Client: The target is a putative zinc ribbon domain-containing protein from bacteria.

Target sequence: MLLFAVLSIVAMEYNSCQSCGIPFDRAAGKGTNADGTANNMYCSYCFTNGAFVQPDWTAEDMRQYANKKLQQKGIPSFLADMLTSGIPKLERWNPKSQD

Starting nanobody, numbered sequentially along the chain: EVQLQASGGGLVQAGGSLRLSCAASGRTSGIAITAWFRQAPGKEREFVTAINLNDGSTSYTDSVKGRFTISRDNAKNTVYLEMNSLKPEDTAVYYCATFVIPGSDSEPGRGYREYWGQGTQVTVSS

Folding the sequences together gives this model.
Amino acid sequence: MLLFAVLSIVAMEYNSCQSCGIPFDRAAGKGTNADGTANNMYCSYCFTNGAFVQPDWTAEDMRQYANKKLQQKGIPSFLADMLTSGIPKLERWNPKSQD
Amino acid sequence: EVQLQASGGGLVQAGGSLRLSCAASGRTSGIAITAWFRQAPGKEREFVTAINLNDGSTSYTDSVKGRFTISRDNAKNTVYLEMNSLKPEDTAVYYCATFVIPGSDSEPGRGYREYWGQGTQVTVSS
């Protein structure tokens, strides 16, 4: 199965925030670019008006934030710890996806 | 897309046993954790137990420790919940859920995902 360049462009669309890992269909939705259009990589808790809400955060700061959010939905702390363990690999925190 | 089919519920007398199944199909390669939650009438959904599908480690809420056992059959993409010494307080709809941990390299563009089954009713009569 071979993909054309057009299909590759479509396949790059994200289903979850690449800063905190929250699915776009669950949180406050997509964030906003500087021109007011929807951002397809980051959610509204992480990204607004073309900038990160917490620009100085590290991946660990984001892990703790996401952990708290998962616990607020009824996920116990140990499960929230496991579910957030991959946050450092998301595009915002990955060296090749520098903001 | 992951589809979950939860089954095995039913009516049982207090002290009895049931075995629930959670069969996963579809895009299952990135699933890291399967958990059971339950929701009794008029109450919020609560965590029951979870298993890490990679290392087999398990966790249980205090009220079910020693009575419930979660296990997996990787060949069948199925997770089981063996419930023993059932009490009327265990009466609930039991939901299985599976989770993809964000940052997985096996599924490009696929961050955190959670998938939920439809639930299976467990009723424990006194």

Consultant: All structures and effects on binding here come from computational prediction rather than laboratory measurement.

Client: How would you characterise the impact of G109S and R113H, both in CDR3, on the bound state?

Consultant: It is predicted to be stabilised. G109 only grazes the target's N15, whereas S109 forms a backbone-to-backbone hydrogen bond with it. Position 113 trades a salt bridge with target D25 for contact with P23, a natural partner for a flat ring. Binder F99 also gains target L79, while F37 loses I75. This design becomes the parent, with the credit shared.

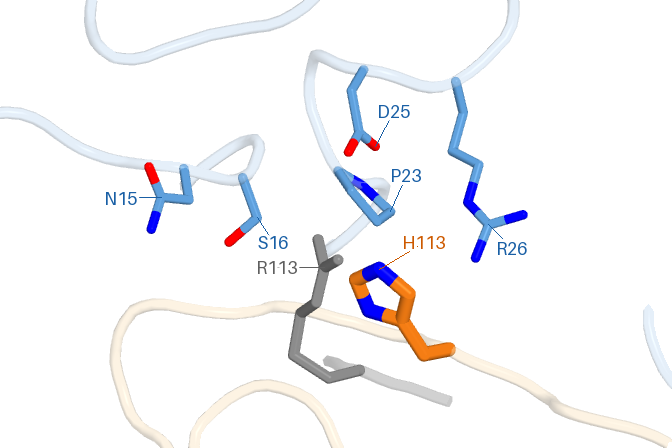
R113H beside target N15, S16, P23, D25 and R26, with the old side chain gray, the new one orange and target residues blue. Throughout, dashed lines are the polar contacts of just the one model drawn; the discussion ignores those that don't recur across predictions.

Client: Is binding worse or better with A32P in CDR1 and Y112K in CDR3?

Consultant: Better, by prediction. Y112 lies against target L70 and L83 and hydrogen-bonds to G21 through the backbone; K112 has no lasting contact, nor does either residue at 32. The pose shifts: binder N52 and I101 meet target M82, and E107 hydrogen-bonds to S16, while I101 leaves L83 and E114 loses its salt bridge to K73. The gain may come from this reseating. Both replacements join the parent.

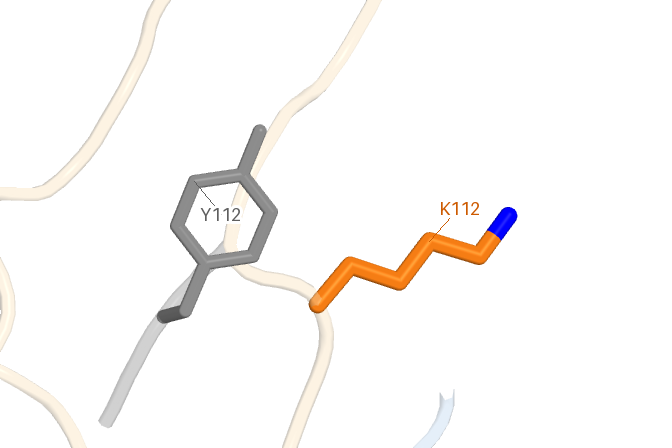
Y112K, with the old binder laid onto the new pose and no target residue near enough to draw.

Client: Judge the S109T and G111T variant: does binding drop?

Consultant: Yes, it is predicted to drop. S109's light touch on target E13 and N15 disappears, as does G111's backbone hydrogen bond to N15. Binder R110 gains such a bond, but P108 and H113 lose N15, and E107 loses S16. Branched threonines may restrict the backbone shape this stretch needs. The parent stays.

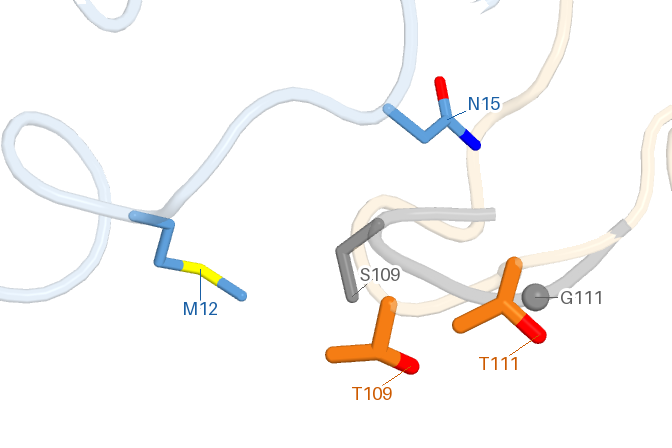
G111T and S109T with target M12 and N15.

Client: What do S109G and H113R together do to the bound state?

Consultant: They strongly destabilise it in the model. These reversions shift the pose: G109 loses the faint contacts with target E13 and N15, and binder P108 loses its backbone hydrogen bond to N15. R113 still meets N15 and P23 as histidine does, so touching them is apparently not enough.

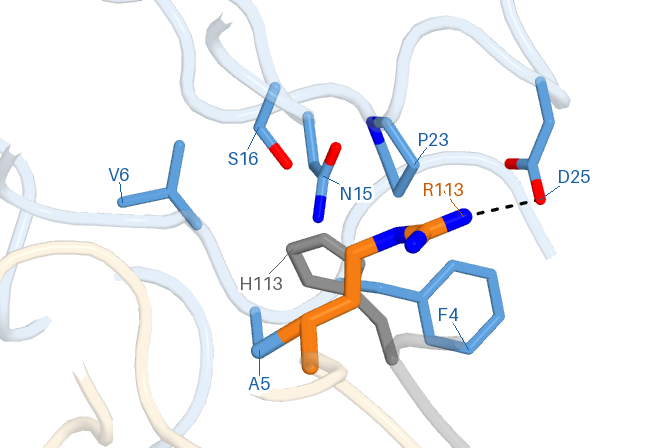
H113R with target residues including N15, S16, P23 and D25.

Client: Is binding worse or better with I101L and S109N?

Consultant: Much worse, as predicted in a different pose. CDR3 position 101 leaves target M82 for G21, L83, T84 and I87, while 109 moves from E13 and N15 to brush I22, R26, Y45, K69 and K73. New neighbours need not mean a better fit, and neither replacement can be blamed separately.

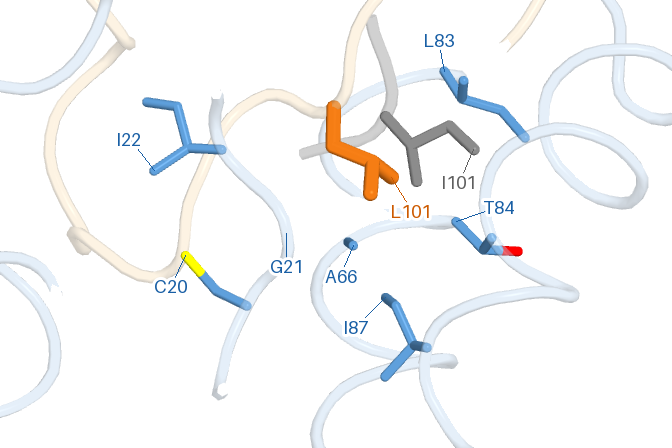
I101L, with the old binder laid onto the new pose, near target residues including G21, L83, T84 and I87.

Client: Judge A50N with I101A: does binding drop?

Consultant: Yes, predicted binding drops sharply, and no reliable pose emerges. In the parent, A50 in CDR2 has no consistent contact, while I101 rests against target M82. Shortening isoleucine plausibly removes useful hydrophobic surface, though the larger, polar N50 could also contribute.

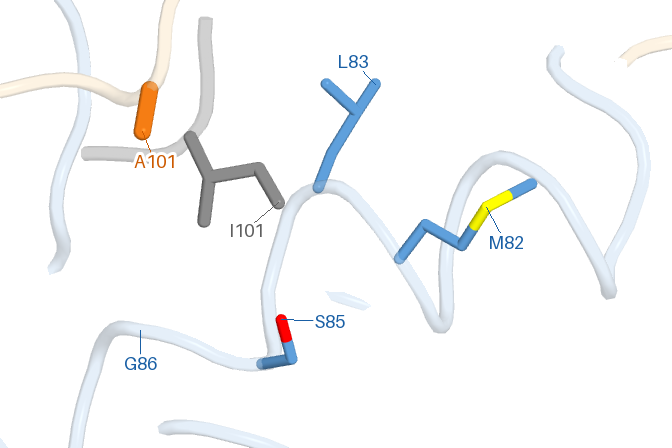
I101A, laid onto the parent's pose, with target M82, L83, S85 and G86.

Client: How would you characterise the impact of S59A and P108G?

Consultant: The modelled bound state is greatly destabilised, with the binder's placement uncertain. The parent's S59, in CDR2, sits against target F78, and P108 makes a backbone hydrogen bond to N15. Glycine could leave CDR3 too flexible, but losing the serine hydroxyl may matter too.

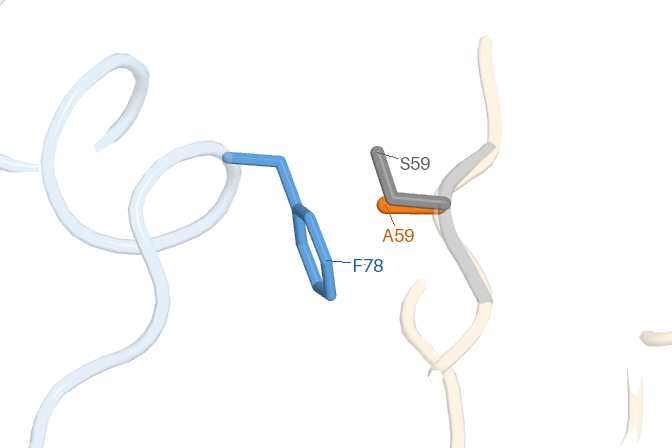
S59A, laid onto the parent's pose, with target F78.

Client: Is binding worse or better with A50G and G111T?

Consultant: Worse, the prediction says. G50 skims target F78, where A50 has no regular partner. T111 merely brushes N15 instead of hydrogen-bonding to it, and binder P108 loses its N15 bond as R110 gains one. The same exchange appears in the other G111T design, suggesting that threonine rearranges this loop.

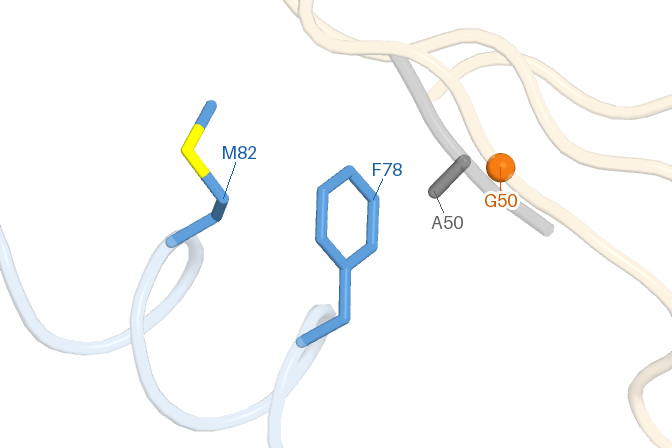
A50G with target F78 and M82.

Client: Judge the I101L and G111N variant: does binding drop?

Consultant: Yes, steeply in the model, which cannot settle on a pose. The parent uses I101 against target M82 and G111's backbone against N15. Leucine branches differently, and asparagine adds bulk where there is no side chain, so either could upset the fit.

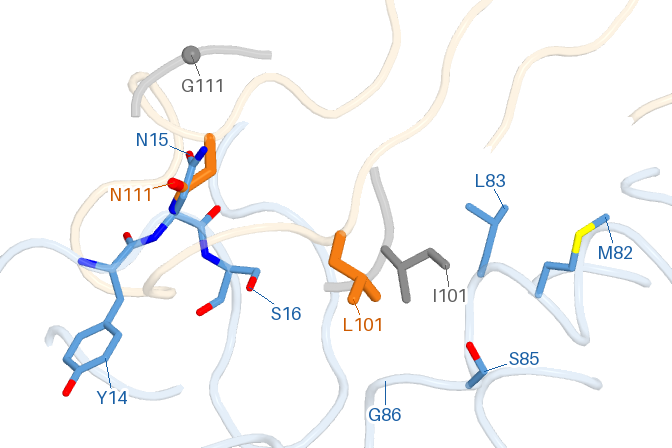
I101L and G111N, laid onto the parent's pose, with target residues including N15 and M82.

Client: How does the bound state respond to F99Y and P108A in CDR3?

Consultant: It is predicted to be much less stable. Y99 lies against target L79 and L83, where F99 only grazes L83, but A108 loses proline's backbone hydrogen bond to N15. Alanine has the same carbonyl, so proline's ring may be what positions it; the tyrosine's own effect is unresolved.

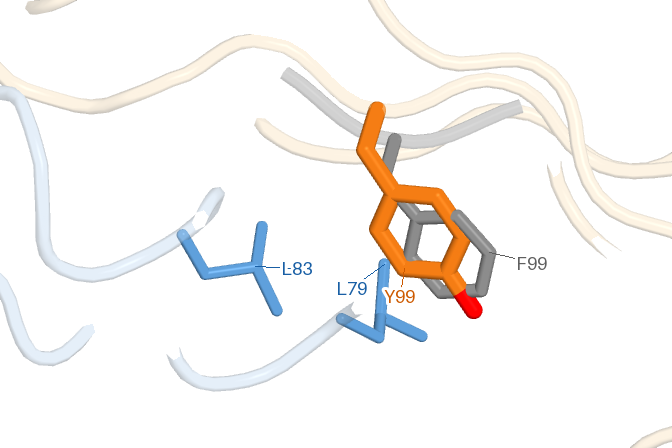
F99Y with target L79 and L83.

Client: Is binding worse or better with H113R alone?

Consultant: Far worse, by prediction. H113 nestles against target N15 and P23, whereas R113 finds no stable contact. Binder P108 again loses its bond to N15, and a new salt bridge from binder D105 to target K89 does not compensate. This isolates histidine's importance; its compact ring probably helps seat CDR3.

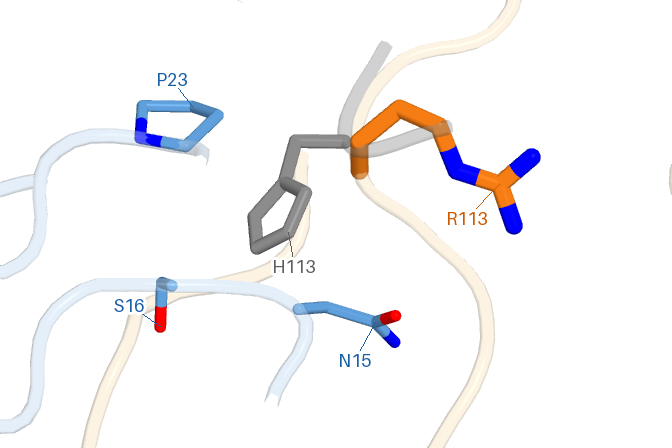
H113R with target N15, S16 and P23.

Client: Judge G103R: does binding drop?

Consultant: Yes, the expected drop is large, and the pose becomes unreliable. G103 in CDR3 lightly touches target G86, K89 and L90. Arginine may be too bulky there, and it would bring positive charge near K89.

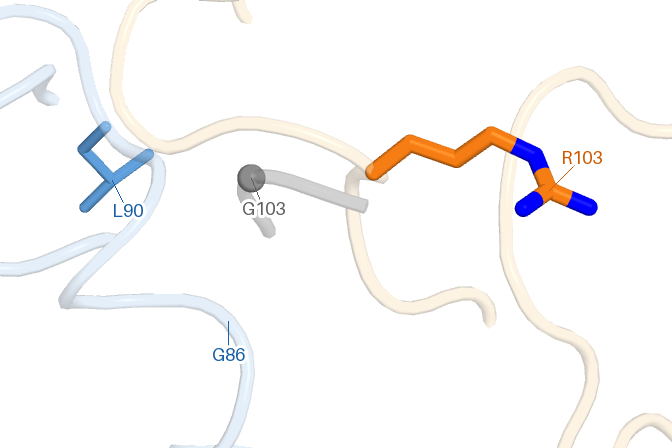
G103R, laid onto the parent's pose, with target G86 and L90.

Client: How would you characterise the impact of P102W and R110Q?

Consultant: The computed bound state is severely destabilised, with no trustworthy arrangement. The parent's P102 fits against target G21, and R110 skims E13 and N15. Tryptophan may crowd that close approach, while glutamine removes a positive charge near E13; their effects cannot be separated.

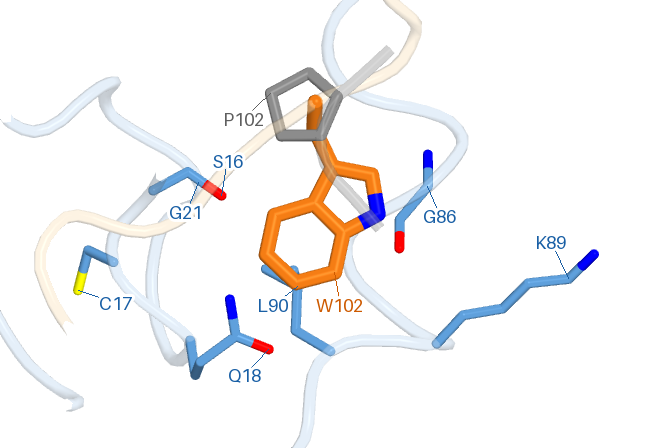
P102W, laid onto the parent's pose, with target residues including S16, G21 and G86.

Client: Is binding worse or better with S109D and G111L?

Consultant: Predicted binding is much worse, and the binder has no dependable placement. Aspartate puts negative charge where S109 brushes target E13 and N15. Leucine adds bulk where G111's backbone bonds to N15. Either could disrupt the loop.

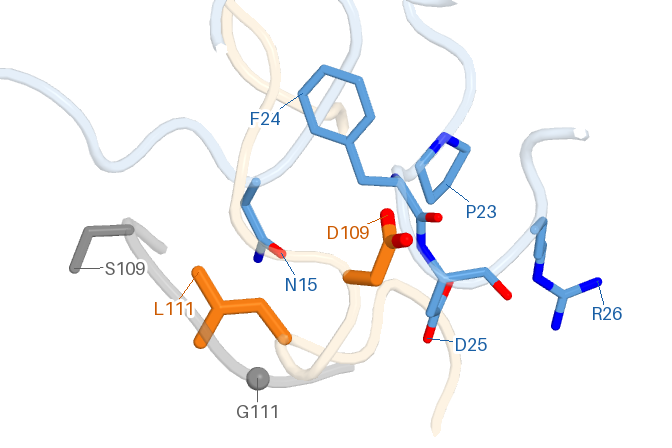
S109D and G111L, laid onto the parent's pose, with target N15, P23, F24, D25 and R26.

Client: Judge S109G by itself: does binding drop?

Consultant: Yes, it drops in the model, although less than with H113R alone. G109 actually forms a backbone hydrogen bond to target N15, where S109 only grazes E13 and N15. The contacts do not explain the loss; extra flexibility is one possibility.

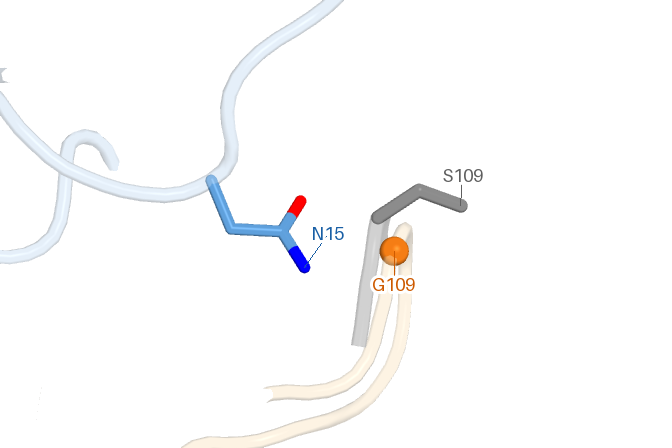
S109G with target N15.

Client: What is the impact of F99P on the bound state?

Consultant: It is predicted to be heavily destabilised, leaving no credible pose. F99 has only marginal contact with target L83, so the cause may be internal: proline removes an aromatic ring and constrains the backbone at the base of CDR3.

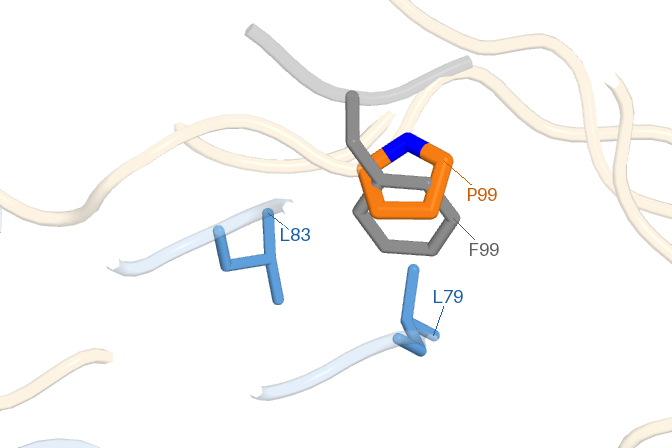
F99P, laid onto the parent's pose, with target L79 and L83.

Client: Is binding worse or better with V100Y in CDR3?

Consultant: Better, according to the prediction. Valine and tyrosine both just brush target L83, but the neighbouring binder residue I101 now rests against L83 as well as M82. The benefit therefore seems indirect, perhaps because the larger ring supports the loop. This design becomes the parent.

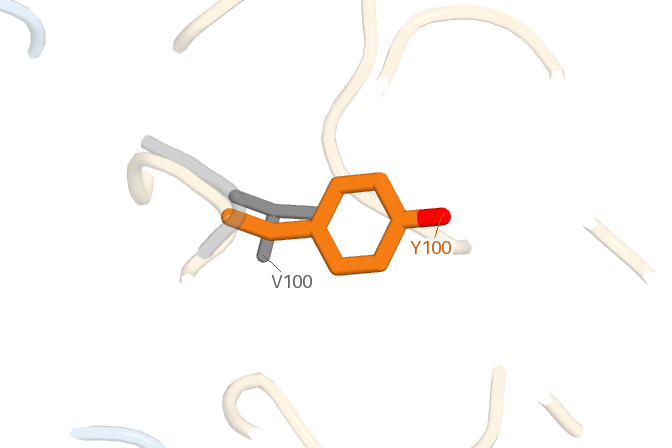
V100Y, with no target residue near enough to draw.

Client: Judge H113Q with E114D: does binding drop?

Consultant: Yes, predicted binding falls a long way. Q113 keeps target P23 but loses N15. D114 preserves the salt bridge to target R26 but lacks the longer glutamate's close contact with that side chain. Binder F99 gains firmer contact with L83, without making up the loss. Similar polarity or charge seems insufficient here, and the parent stays.

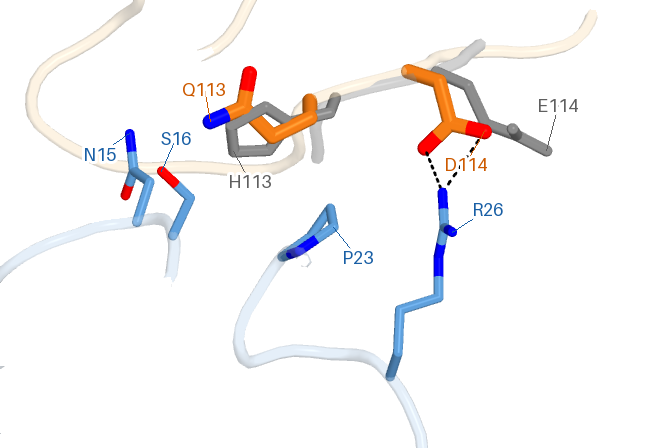
H113Q and E114D with target N15, S16, P23 and R26.

Client: Which design is best overall?

Consultant: The one carrying A32P, V100Y, G109S, Y112K and R113H. Its predicted binding is far better than the starting design's, and its interface is modelled with confidence.

Final sequence: EVQLQASGGGLVQAGGSLRLSCAASGRTSGIPITAWFRQAPGKEREFVTAINLNDGSTSYTDSVKGRFTISRDNAKNTVYLEMNSLKPEDTAVYYCATFYIPGSDSEPSRGKHEYWGQGTQVTVSS

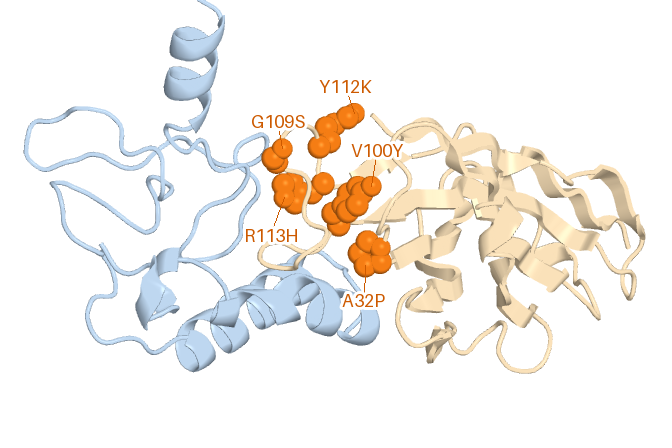
The whole final complex, with the target pale blue, the binder pale orange and side chains that differ from the start as orange spheres.

Client: What does this target want from a binder?

Consultant: The predictions favor covering two surfaces. The first is the hydrophobic helical face and the loop residue beside it. Binder I33 meets target L79 and M82, framework F47 meets P76 and L79, small A50 and S59 meet F78, and N52 meets M82. I101 spans M82 and L83, apparently helped by tyrosine at 100.

The second is the target's loop surface, where CDR3 shape seems decisive. The predictions favor P102 against target G21, E107 hydrogen-bonding to S16, and the backbones of P108 and G111 bonding to N15, with serine at 109. They also favor histidine at 113 against N15 and P23, and glutamate at 114 pairing with R26.

Single replacements argue against arginine at binder positions 103 and 113, proline at 99 and glycine at 109. Paired replacements suggest, less certainly, avoiding side chains at 111, changes to I101 or the prolines at 102 and 108, and a shorter acid at 114. An added salt bridge or hydrogen bond is not in itself a predicted gain, least of all when the loop loses its hold on N15.